# Changes to a nanobody modelled against a Rhabditida galectin

The target was a galectin from Rhabditida, possibly a single domain of the protein.

Target sequence: MHTLHNPIVPFVEAIREELCVGVRITIKGQIAEHHHHSQDFSIELLSGPNIVFHANFRFDHGSHREHKLVMNSCFNGVWGQEVRYSNPLHHHDHFTIVLEVHESHYTLGVNGFNAGSFNHRVDFRTVQAIGIRGMANIEKVHFEGFNFYDSWDNEHNYGHSGYHGYGTEYYEPPRFSDDHPHRHHFH

Starting nanobody, numbered sequentially along the chain: QVQLVESGGGLVQAGGSLRLSCAASGRTSSILLMGWFRQAPGKERESVAAISVSFDYTHYADSVKGRFTISRDNSKNTVYLQMNSLKPEDTAVYYCAAFGLLPGRGRRGKTYWGQGTQVTVSS

Predicted starting complex, target first:
């Protein structure tokens, strides 16, 4: 098993093995206070610069001015068809979110209840990383359903708006030079 | 690698129809998604339509919904764009695009582009 403890948001973590049916990624944390720059919370599965699965928790005081969980994909800078659900999270809520891979779709569970699902649009085996950004503090990210080969032991990846360069022909994920969520260095 | 060849462009009067084709060759089994983009003079390239190779998923730009239909024939590795009720603002170079996996570890993707085919809609 592989677990991140208190990763600084925003971040990108490489998924060093292909996703398969039954993989679960569990994300524990707390919805943060509003900030000028980040008024929503997103979990994303990435294939290089493309977003295979985007889950965006929107809040009434956020930039979108709605309280929805909005799912989509983004290929070559083009957002696809939105899939929309109620957002069960509120300001300051503690959460446990479970992203699970099924044969035909992903599910997103929030605090033990199904919050929504997202049908596959491309083969999930193209997914290379998980990204987390926005108004949340993350306590733990736990990965299950993998073999956890030695390749998981050696690298830390993170990003801020800077999923740039991720998934080029040579993978080199962005990194922060500073561990604080309000200070970012991009390379 | 993957090569894409478009055909079917041309000159048509407003209200008319055209059908574009894009044939893929090479490592076609690695293709996950195909689609069409267009670029009018002085404008940025924009998405028109996309279709999943393996799943029941299509997407259309708002400006073409109800007028354009994307479809595929996997036996020929070909996608089609049926363009009906054409308007002068549909005038552009239309590019086929394919997103596919590169070989090797890391599961990297790459987008391949065709050369483009001109579509001109006269009023």
């Amino acid at each position: 098993m592989h677990t991140l403890h208190n990763p600084i948001v925003p971040f990108v973590e490489a998924i060093r093995e292909e996703l398969c049916v039954g993989v679960r990624i569990t994300i524990k944390g707390q919805i943060a206070e509003h900030h000028h720059h980040s008024q929503d919370f997103s979990i994303e599965l990435l294939s290089g610069p493309n977003i295979v699965f985007h889950a965006n928790f929107r809040f009434d005081h956020g930039s979108h001015r709605e309280h929805k969980l909005v799912m989509n994909s983004c290929f070559n800078g083009v957002w696809g068809q939105e899939v929309r659900y109620s957002n069960p999270l509120h300001h300051h809520d503690h959460f446990t979110i479970v992203l699970e891979v099924h044969e035909s779709h992903y599910t997103l569970g929030v605090n033990g209840f199904n919050a929504g699902s997202f049908n596959h649009r491309v083969d999930f085996r193209t997914v290379q990383a998980i990204g987390i950004r926005g108004m949340a503090n993350i306590e733990k990210v736990h990965f299950e359903g993998f073999n956890f080969y030695d390749s998981w032991d050696n690298e830390h990846n993170y990003g801020h708006s800077g999923y740039h360069g991720y998934g080029t022909e040579y993978y080199e994920p962005p990194r922060f030079s500073d561990d604080h969520p309000h200070r970012h260095h991009f390379h | 690698q993957v090569q894409l060849v478009e055909s079917g462009g041309g000159l048509v009067q407003a209200g008319g129809s055209l059908r574009l084709s894009c044939a893929a060759s090479g490592r076609t089994s690695s293709i996950l998604l195909m689609g069409w983009f267009r670029q009018a003079p002085g404008k940025e390239r924009e998405s028109v339509a996309a279709i999943s190779v393996s799943f029941d998923y299509t997407h259309y730009a708002d400006s073409v919904k109800g007028r354009f239909t994307i479809s595929r024939d996997n036996s020929k590795n070909t996608v089609y764009l049926q363009m009906n009720s054409l308007k002068p603002e549909d005038t552009a170079v239309y590019y086929c695009a394919a997103f596919g996996l590169l070989p090797g570890r890391g599961r990297r993707g790459k987008t391949y582009w065709g050369q483009g085919t001109q579509v001109t809609v006269s009023s």

All structures and binding outcomes described here were predicted by computation, and none was measured.

## CDR3 and the neighbouring CDR2 loop

The first mutant was L102I/R108K. In the binder's CDR3, Leu102 grazed target Glu169, while Arg108 lay along target Thr168, Glu169 and Tyr170 and hydrogen-bonded to the Thr168 backbone. Predicted affinity was essentially unchanged, and the starting design remained the current lead. Ile102 made no lasting contact and Lys108 only brushed target Gln128, suggesting that the original contacts contributed little.

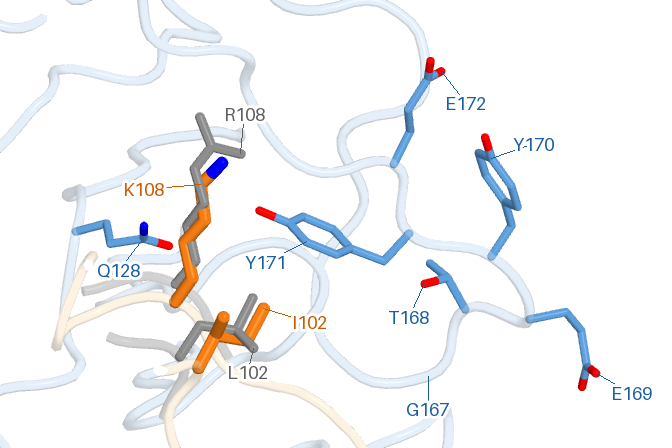
L102I/R108K near target Gln128 and Gly167 to Glu172, with old side chains gray, new ones orange and target residues blue. Throughout, dashed lines are the polar contacts of just the one model drawn; some don't hold up in repeat predictions, and the text doesn't count them.

R108T replaced the same arginine, again taking it from target Thr168 to Tyr170. This mutant came out level with the current lead in the prediction and was not kept. Thr108 scarcely reached target Gln128, binder Gly106 lost its backbone hydrogen bond to that residue, and binder Arg107 gained contact with target Thr126. A long, positive side chain appeared dispensable at 108.

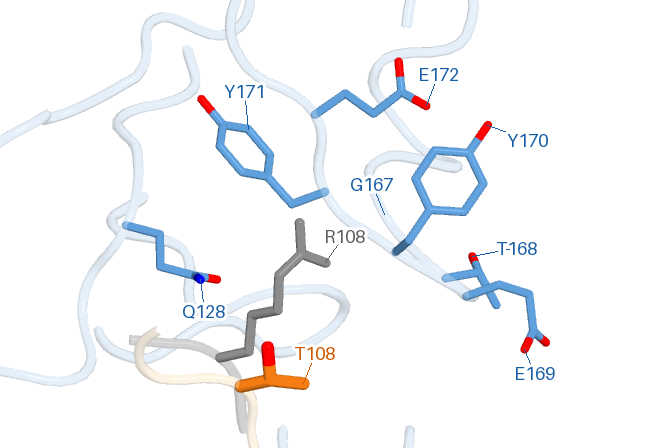
R108T beside target Gln128 and Gly167 to Glu172.

F55D/F99V changed Phe55 in CDR2, which rested on target His120 to Asp123, and Phe99 in CDR3, which met target Asn50 and Phe75. Predicted affinity fell steeply. The mutant could not be placed reliably on the target. Loss of aromatic packing was a plausible cause, although neither change was isolated.

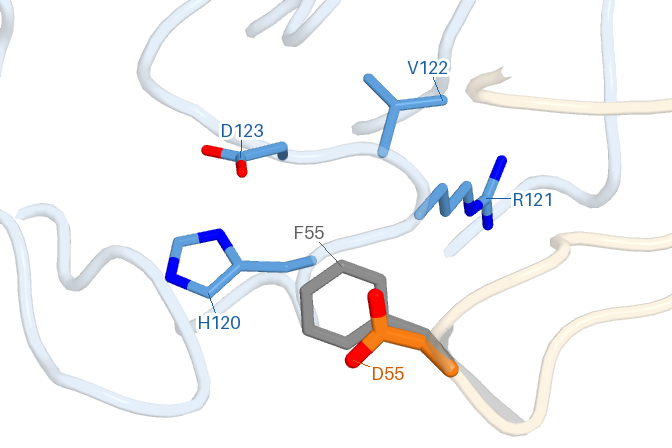
F55D laid onto the earlier design's pose, with target His120 to Asp123.

R107F removed an arginine that formed a salt bridge with target Glu18 and hydrogen bonds with target Gln128 and the Arg125 backbone, while sitting near the positive charge of Arg125. The mutant came out ahead in the prediction and became the current lead. The binder shifted, and Phe107 packed against target Gln128; binder Gly106 and Arg108 let go of target Gln128 and Thr168, respectively. Ring packing and relief of charge repulsion may have outweighed the lost polar bonds.

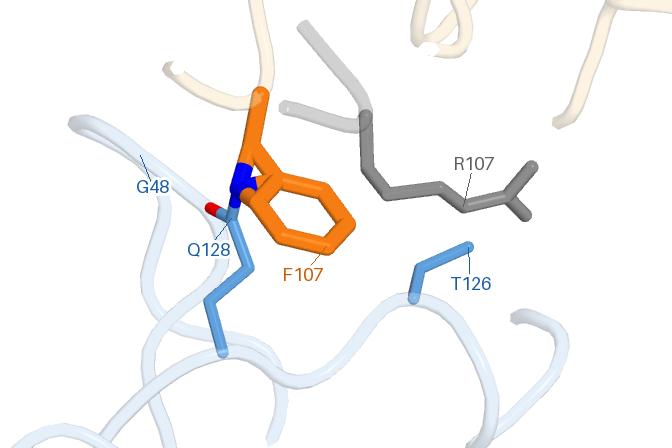
R107F with target Gly48, Thr126 and Gln128, the old binder laid onto the new pose.

## The loops around target Phe75 and His120 to Gln128

In L32I/L101R, the replaced leucines had touched target Val122 from CDR1 and target Thr126 from CDR3. This mutant was expected to be a far weaker binder than the current lead. No dependable pose emerged. Arg101 might have been repelled by target Arg125, or the branching of Ile32 might have fitted poorly.

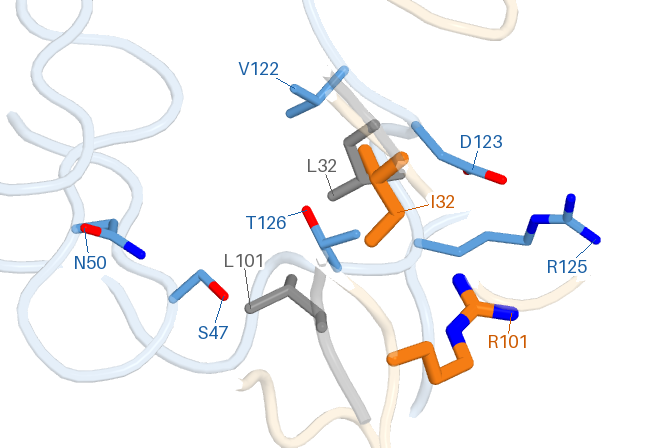
L32I/L101R near target Val122, Arg125 and Thr126.

Y57N/F99Y altered Tyr57, which lay against target Arg121 and hydrogen-bonded to the Gln81 backbone, and Phe99, which contacted target Asn50, Phe75 and Asn76. The prediction put it far behind, with no settled binding mode. Asparagine was probably too short to do the work of Tyr57, though the added hydroxyl at 99 could also have interfered.

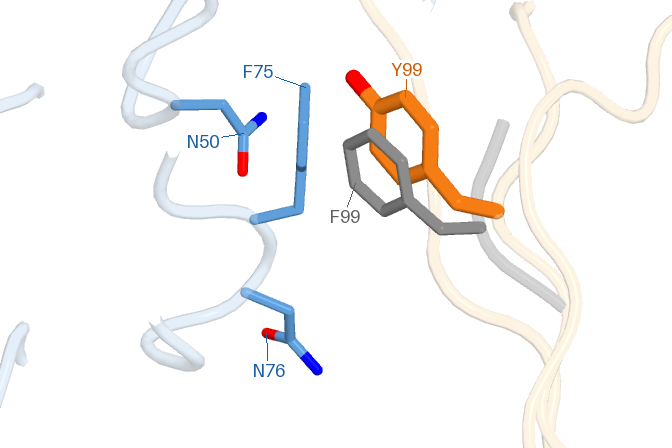
F99Y laid onto the earlier design's pose, with target Asn50, Phe75 and Asn76.

F107Y/T111P changed the ring on target Gln128 and a threonine hydrogen-bonded to target Asn76. Predicted affinity fell. In a shifted pose, Tyr107 reached target Gly48 and Pro49 as well as Gln128, whereas Pro111 touched Asn76 without the hydrogen bond. That loss, or proline's constraint on the loop, may have cost more than the broader ring contact supplied.

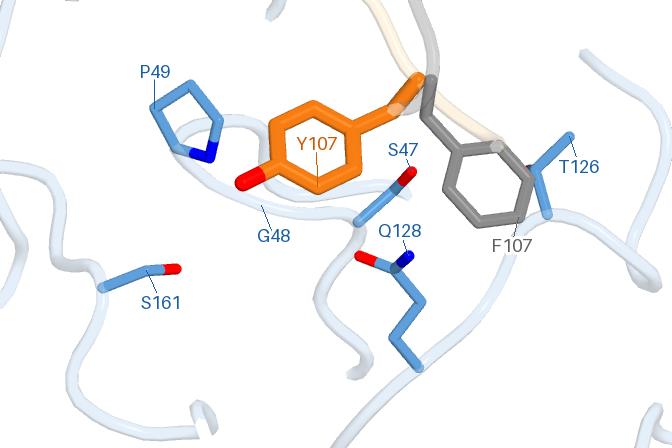
F107Y beside target Gly48, Pro49 and Gln128.

F55V, made alone, shortened the side chain covering target His120 to Asp123. A large drop in predicted affinity followed. Val55 no longer reached Asp123, and the binder moved, separating its Leu32 from target Val122 and breaking the bond from its Tyr57 to target Gln81. Although binder Ser54 gained a hydrogen bond to the target Asp123 backbone, a broad ring at 55 seemed necessary to seat the surrounding loops.

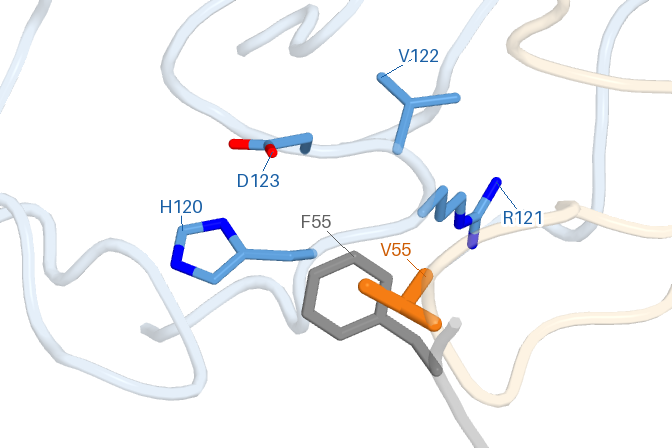
F55V against target His120 to Asp123.

S52E/G109D put acidic groups in place of Ser52, which hydrogen-bonded to the target Arg121 backbone, and Gly109, which had no persistent contact. The mutant came out far behind in the prediction, and its placement was uncertain. Glutamate is larger than serine and normally cannot donate a side-chain hydrogen bond, which offered one explanation without excluding an effect of Asp109.

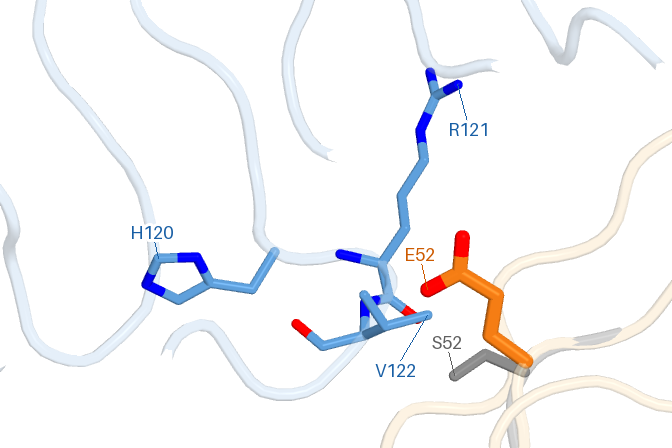
S52E laid onto the earlier design's pose, with target His120, Arg121 and Val122.

L32Y/F107R enlarged the leucine on target Val122 and restored arginine in place of the ring on target Gln128. Much weaker binding was predicted. With no trustworthy pose, the new contacts were unknown. The reversal presumably surrendered the earlier gain, and Tyr32 may have crowded its site.

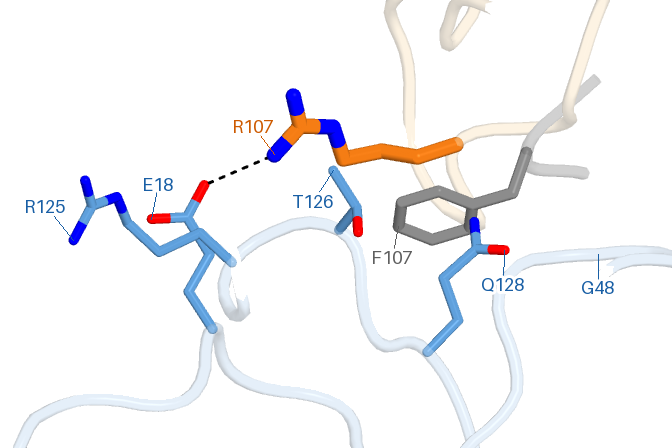
F107R near target Glu18, Arg125 and Gln128.

L33Y/L101Q replaced Leu33, which touched target Phe75 and Val122, and Leu101, which touched target Thr126. It trailed the current lead in the prediction. Tyr33 kept only Phe75 and Gln101 stayed on Thr126, but the pose moved, and binder Leu32 and Phe99 lost target Val122 and Phe75, respectively. The bulkier residue at 33 may have displaced the binder.

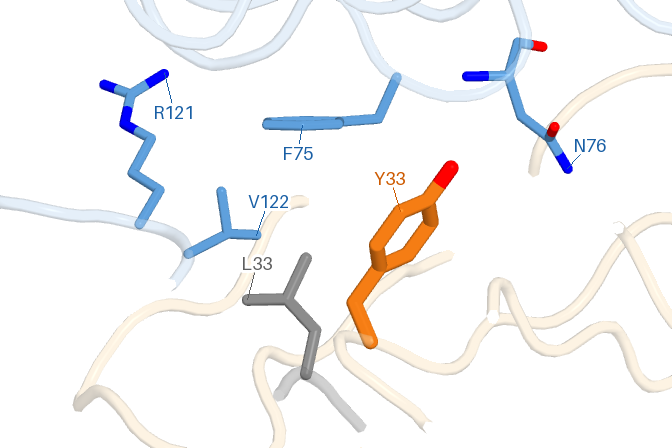
L33Y among target Phe75, Asn76, Arg121 and Val122.

L101H/F107R changed the binder residues resting on target Thr126 and Gln128. Predicted affinity declined. After a shift in pose, His101 only skimmed Thr126, while Arg107 recovered its salt bridge to target Glu18 and its former hydrogen bonds. Binder Gly106 also bonded to Gln128 again. As before, this polar network seemed no substitute for phenylalanine, though His101 may have shared the cost.

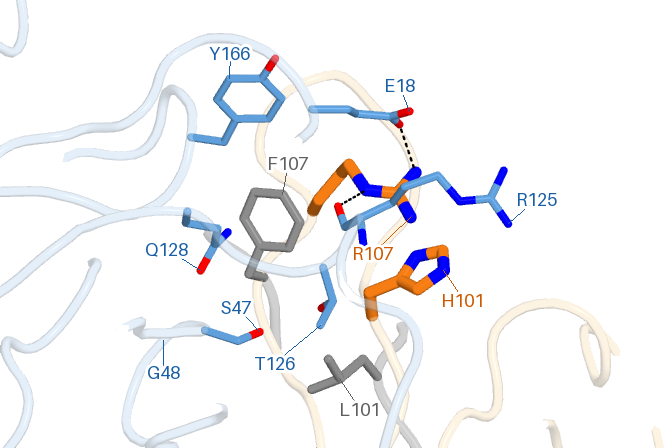
L101H/F107R with target Glu18, Arg125, Thr126 and Gln128.

F55L/F107S removed the rings lying on target His120 to Asp123 and on target Gln128. The result was expected to bind far more weakly. The binder repositioned, with Leu55 missing Asp123 and Ser107 holding Gln128 through a backbone hydrogen bond. The resemblance to F55V suggested that hydrophobicity alone was insufficient at 55, although losing Phe107 probably mattered too.

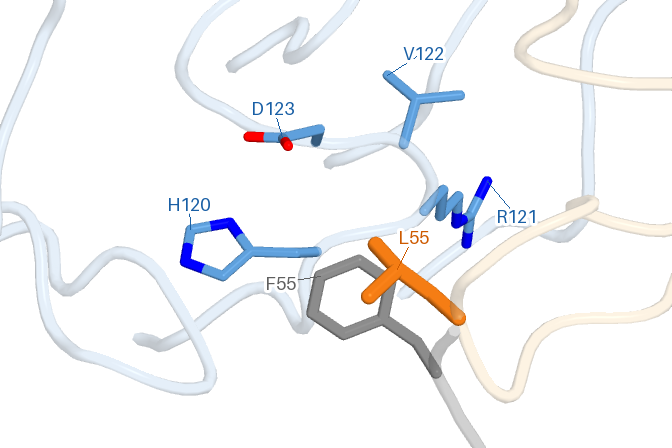
F55L against target His120 to Asp123.

F55Y/G109V added a hydroxyl to the ring on target His120 to Asp123 and a side chain to Gly109, which lacked a stable partner. Predicted affinity rose, and both changes joined R107F in the current lead. Tyr55 retained the whole footprint of phenylalanine, Val109 lightly touched target Ser47 and Asn50, and binder Leu101 left target Thr126. These small differences did not clearly explain the gain or assign it to either change.

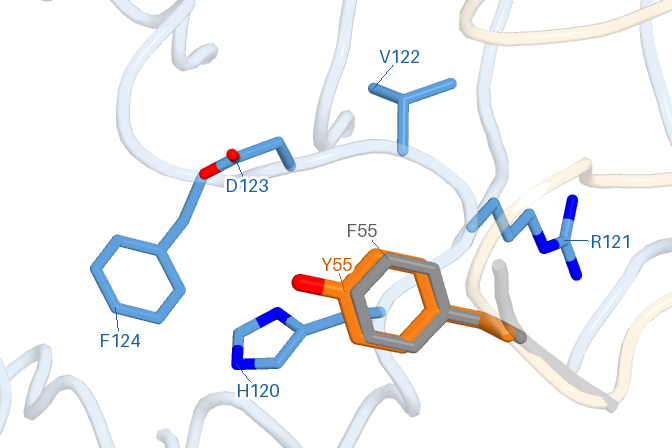
F55Y against target His120 to Phe124.

## Target Phe75 to Gln81 and the flanks of CDR3

L102F/T111V changed Leu102, which had no consistent contact, and Thr111, which packed against and hydrogen-bonded to target Asn76. The mutant came out behind in the prediction. Phe102 found no partner and Val111 kept only the packing, while binder Val109 gained contact with target Pro49. Because valine resembles threonine in shape, the missing hydroxyl was a likely cause, consistent with the mutant containing T111P.

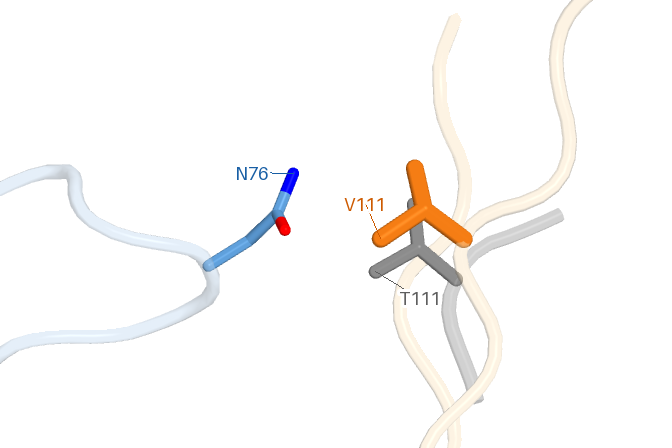
T111V beside target Asn76.

H59Q/R108H replaced His59 in CDR2, which lay on target Gly80, and Arg108, by then only grazing target Gln128. It was expected to be a stronger binder and became the current lead. In an adjusted pose, Gln59 lightly contacted target Val78 to Gln81, and His108 hydrogen-bonded to target Glu172. That bond, which neither lysine nor threonine had made, may have helped, but the changes were not tested separately.

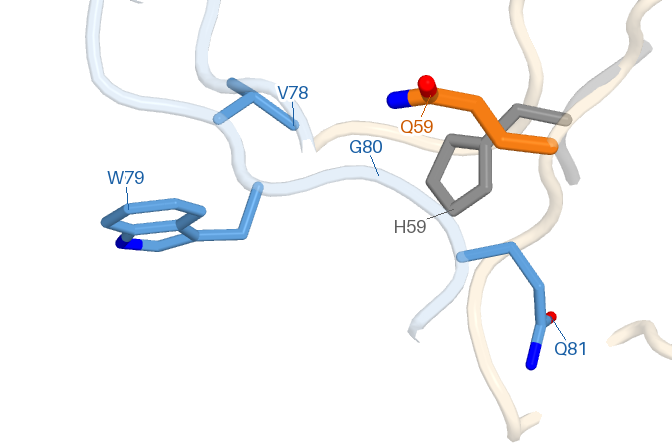
H59Q along target Val78, Trp79, Gly80 and Gln81.

L33Y/G106K altered the leucine on target Phe75 and Val122 and a glycine with no regular contact. Predicted affinity fell below that of the current lead. Tyr33 kept both partners and added target Arg121, Lys106 engaged nothing steadily, and the pose shifted. The contacts did not explain the loss, though both mutants carrying Tyr33 moved the binder, hinting at excess bulk.

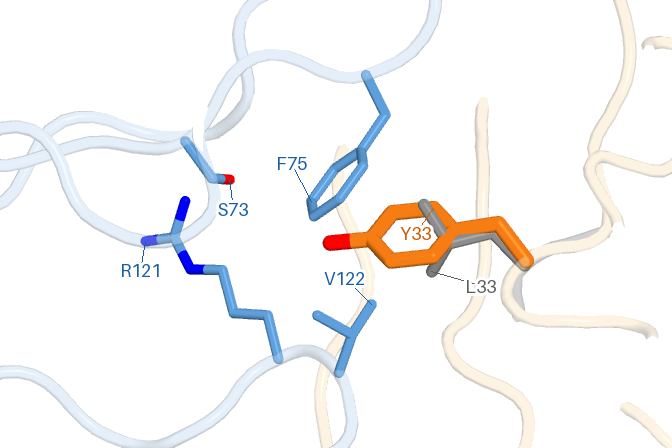
L33Y with target Ser73, Phe75, Arg121 and Val122, the old binder laid onto the new pose.

## The interface as a whole

The best design carried F55Y/H59Q/R107F/R108H/G109V. It came out far ahead of the starting nanobody in the prediction, with a confidently modelled interface.

Final sequence: QVQLVESGGGLVQAGGSLRLSCAASGRTSSILLMGWFRQAPGKERESVAAISVSYDYTQYADSVKGRFTISRDNSKNTVYLQMNSLKPEDTAVYYCAAFGLLPGRGFHVKTYWGQGTQVTVSS

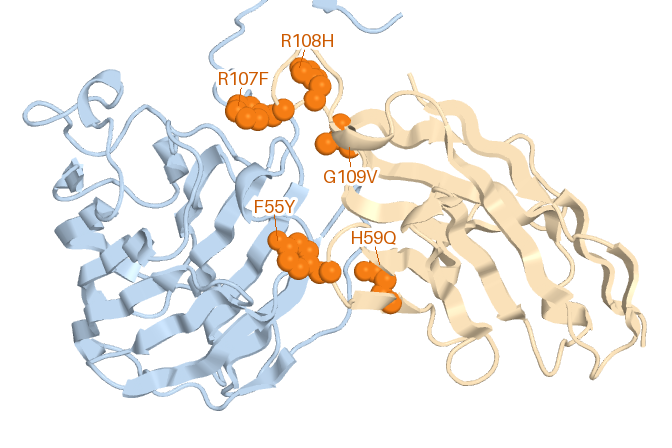
The whole final complex, with the target pale blue, the binder pale orange and side chains that differ from the start as orange spheres.

The predictions most clearly favored an aromatic ring at binder position 55, covering target His120 to Asp123, and phenylalanine at 107, which finally lay against target Gly48, Gln128 and Pro173. Single changes supported both preferences.

Paired changes gave less certain support for the binder's leucines at 32 and 33, over target Val122 and Phe75, and for its Phe99 beside target Asn76. They also favored hydrogen bonds from binder Ser52 to target Arg121, Tyr57 to target Gln81 and Arg121, His108 to target Glu172, and Thr111 to target Asn76. The nanobody's framework residues Phe37 and Ser47 touched target Val78 but were never varied.

Predicted binding suffered in mutants with a non-aromatic residue at 55, arginine restored at 107, tyrosine at 32 or 33, acidic groups at 52 and 109, a polar residue at 101, or no hydroxyl at 111. Overall, the predictions favored broad aromatic packing, supported by medium-sized aliphatic residues and well-placed hydrogen bonds.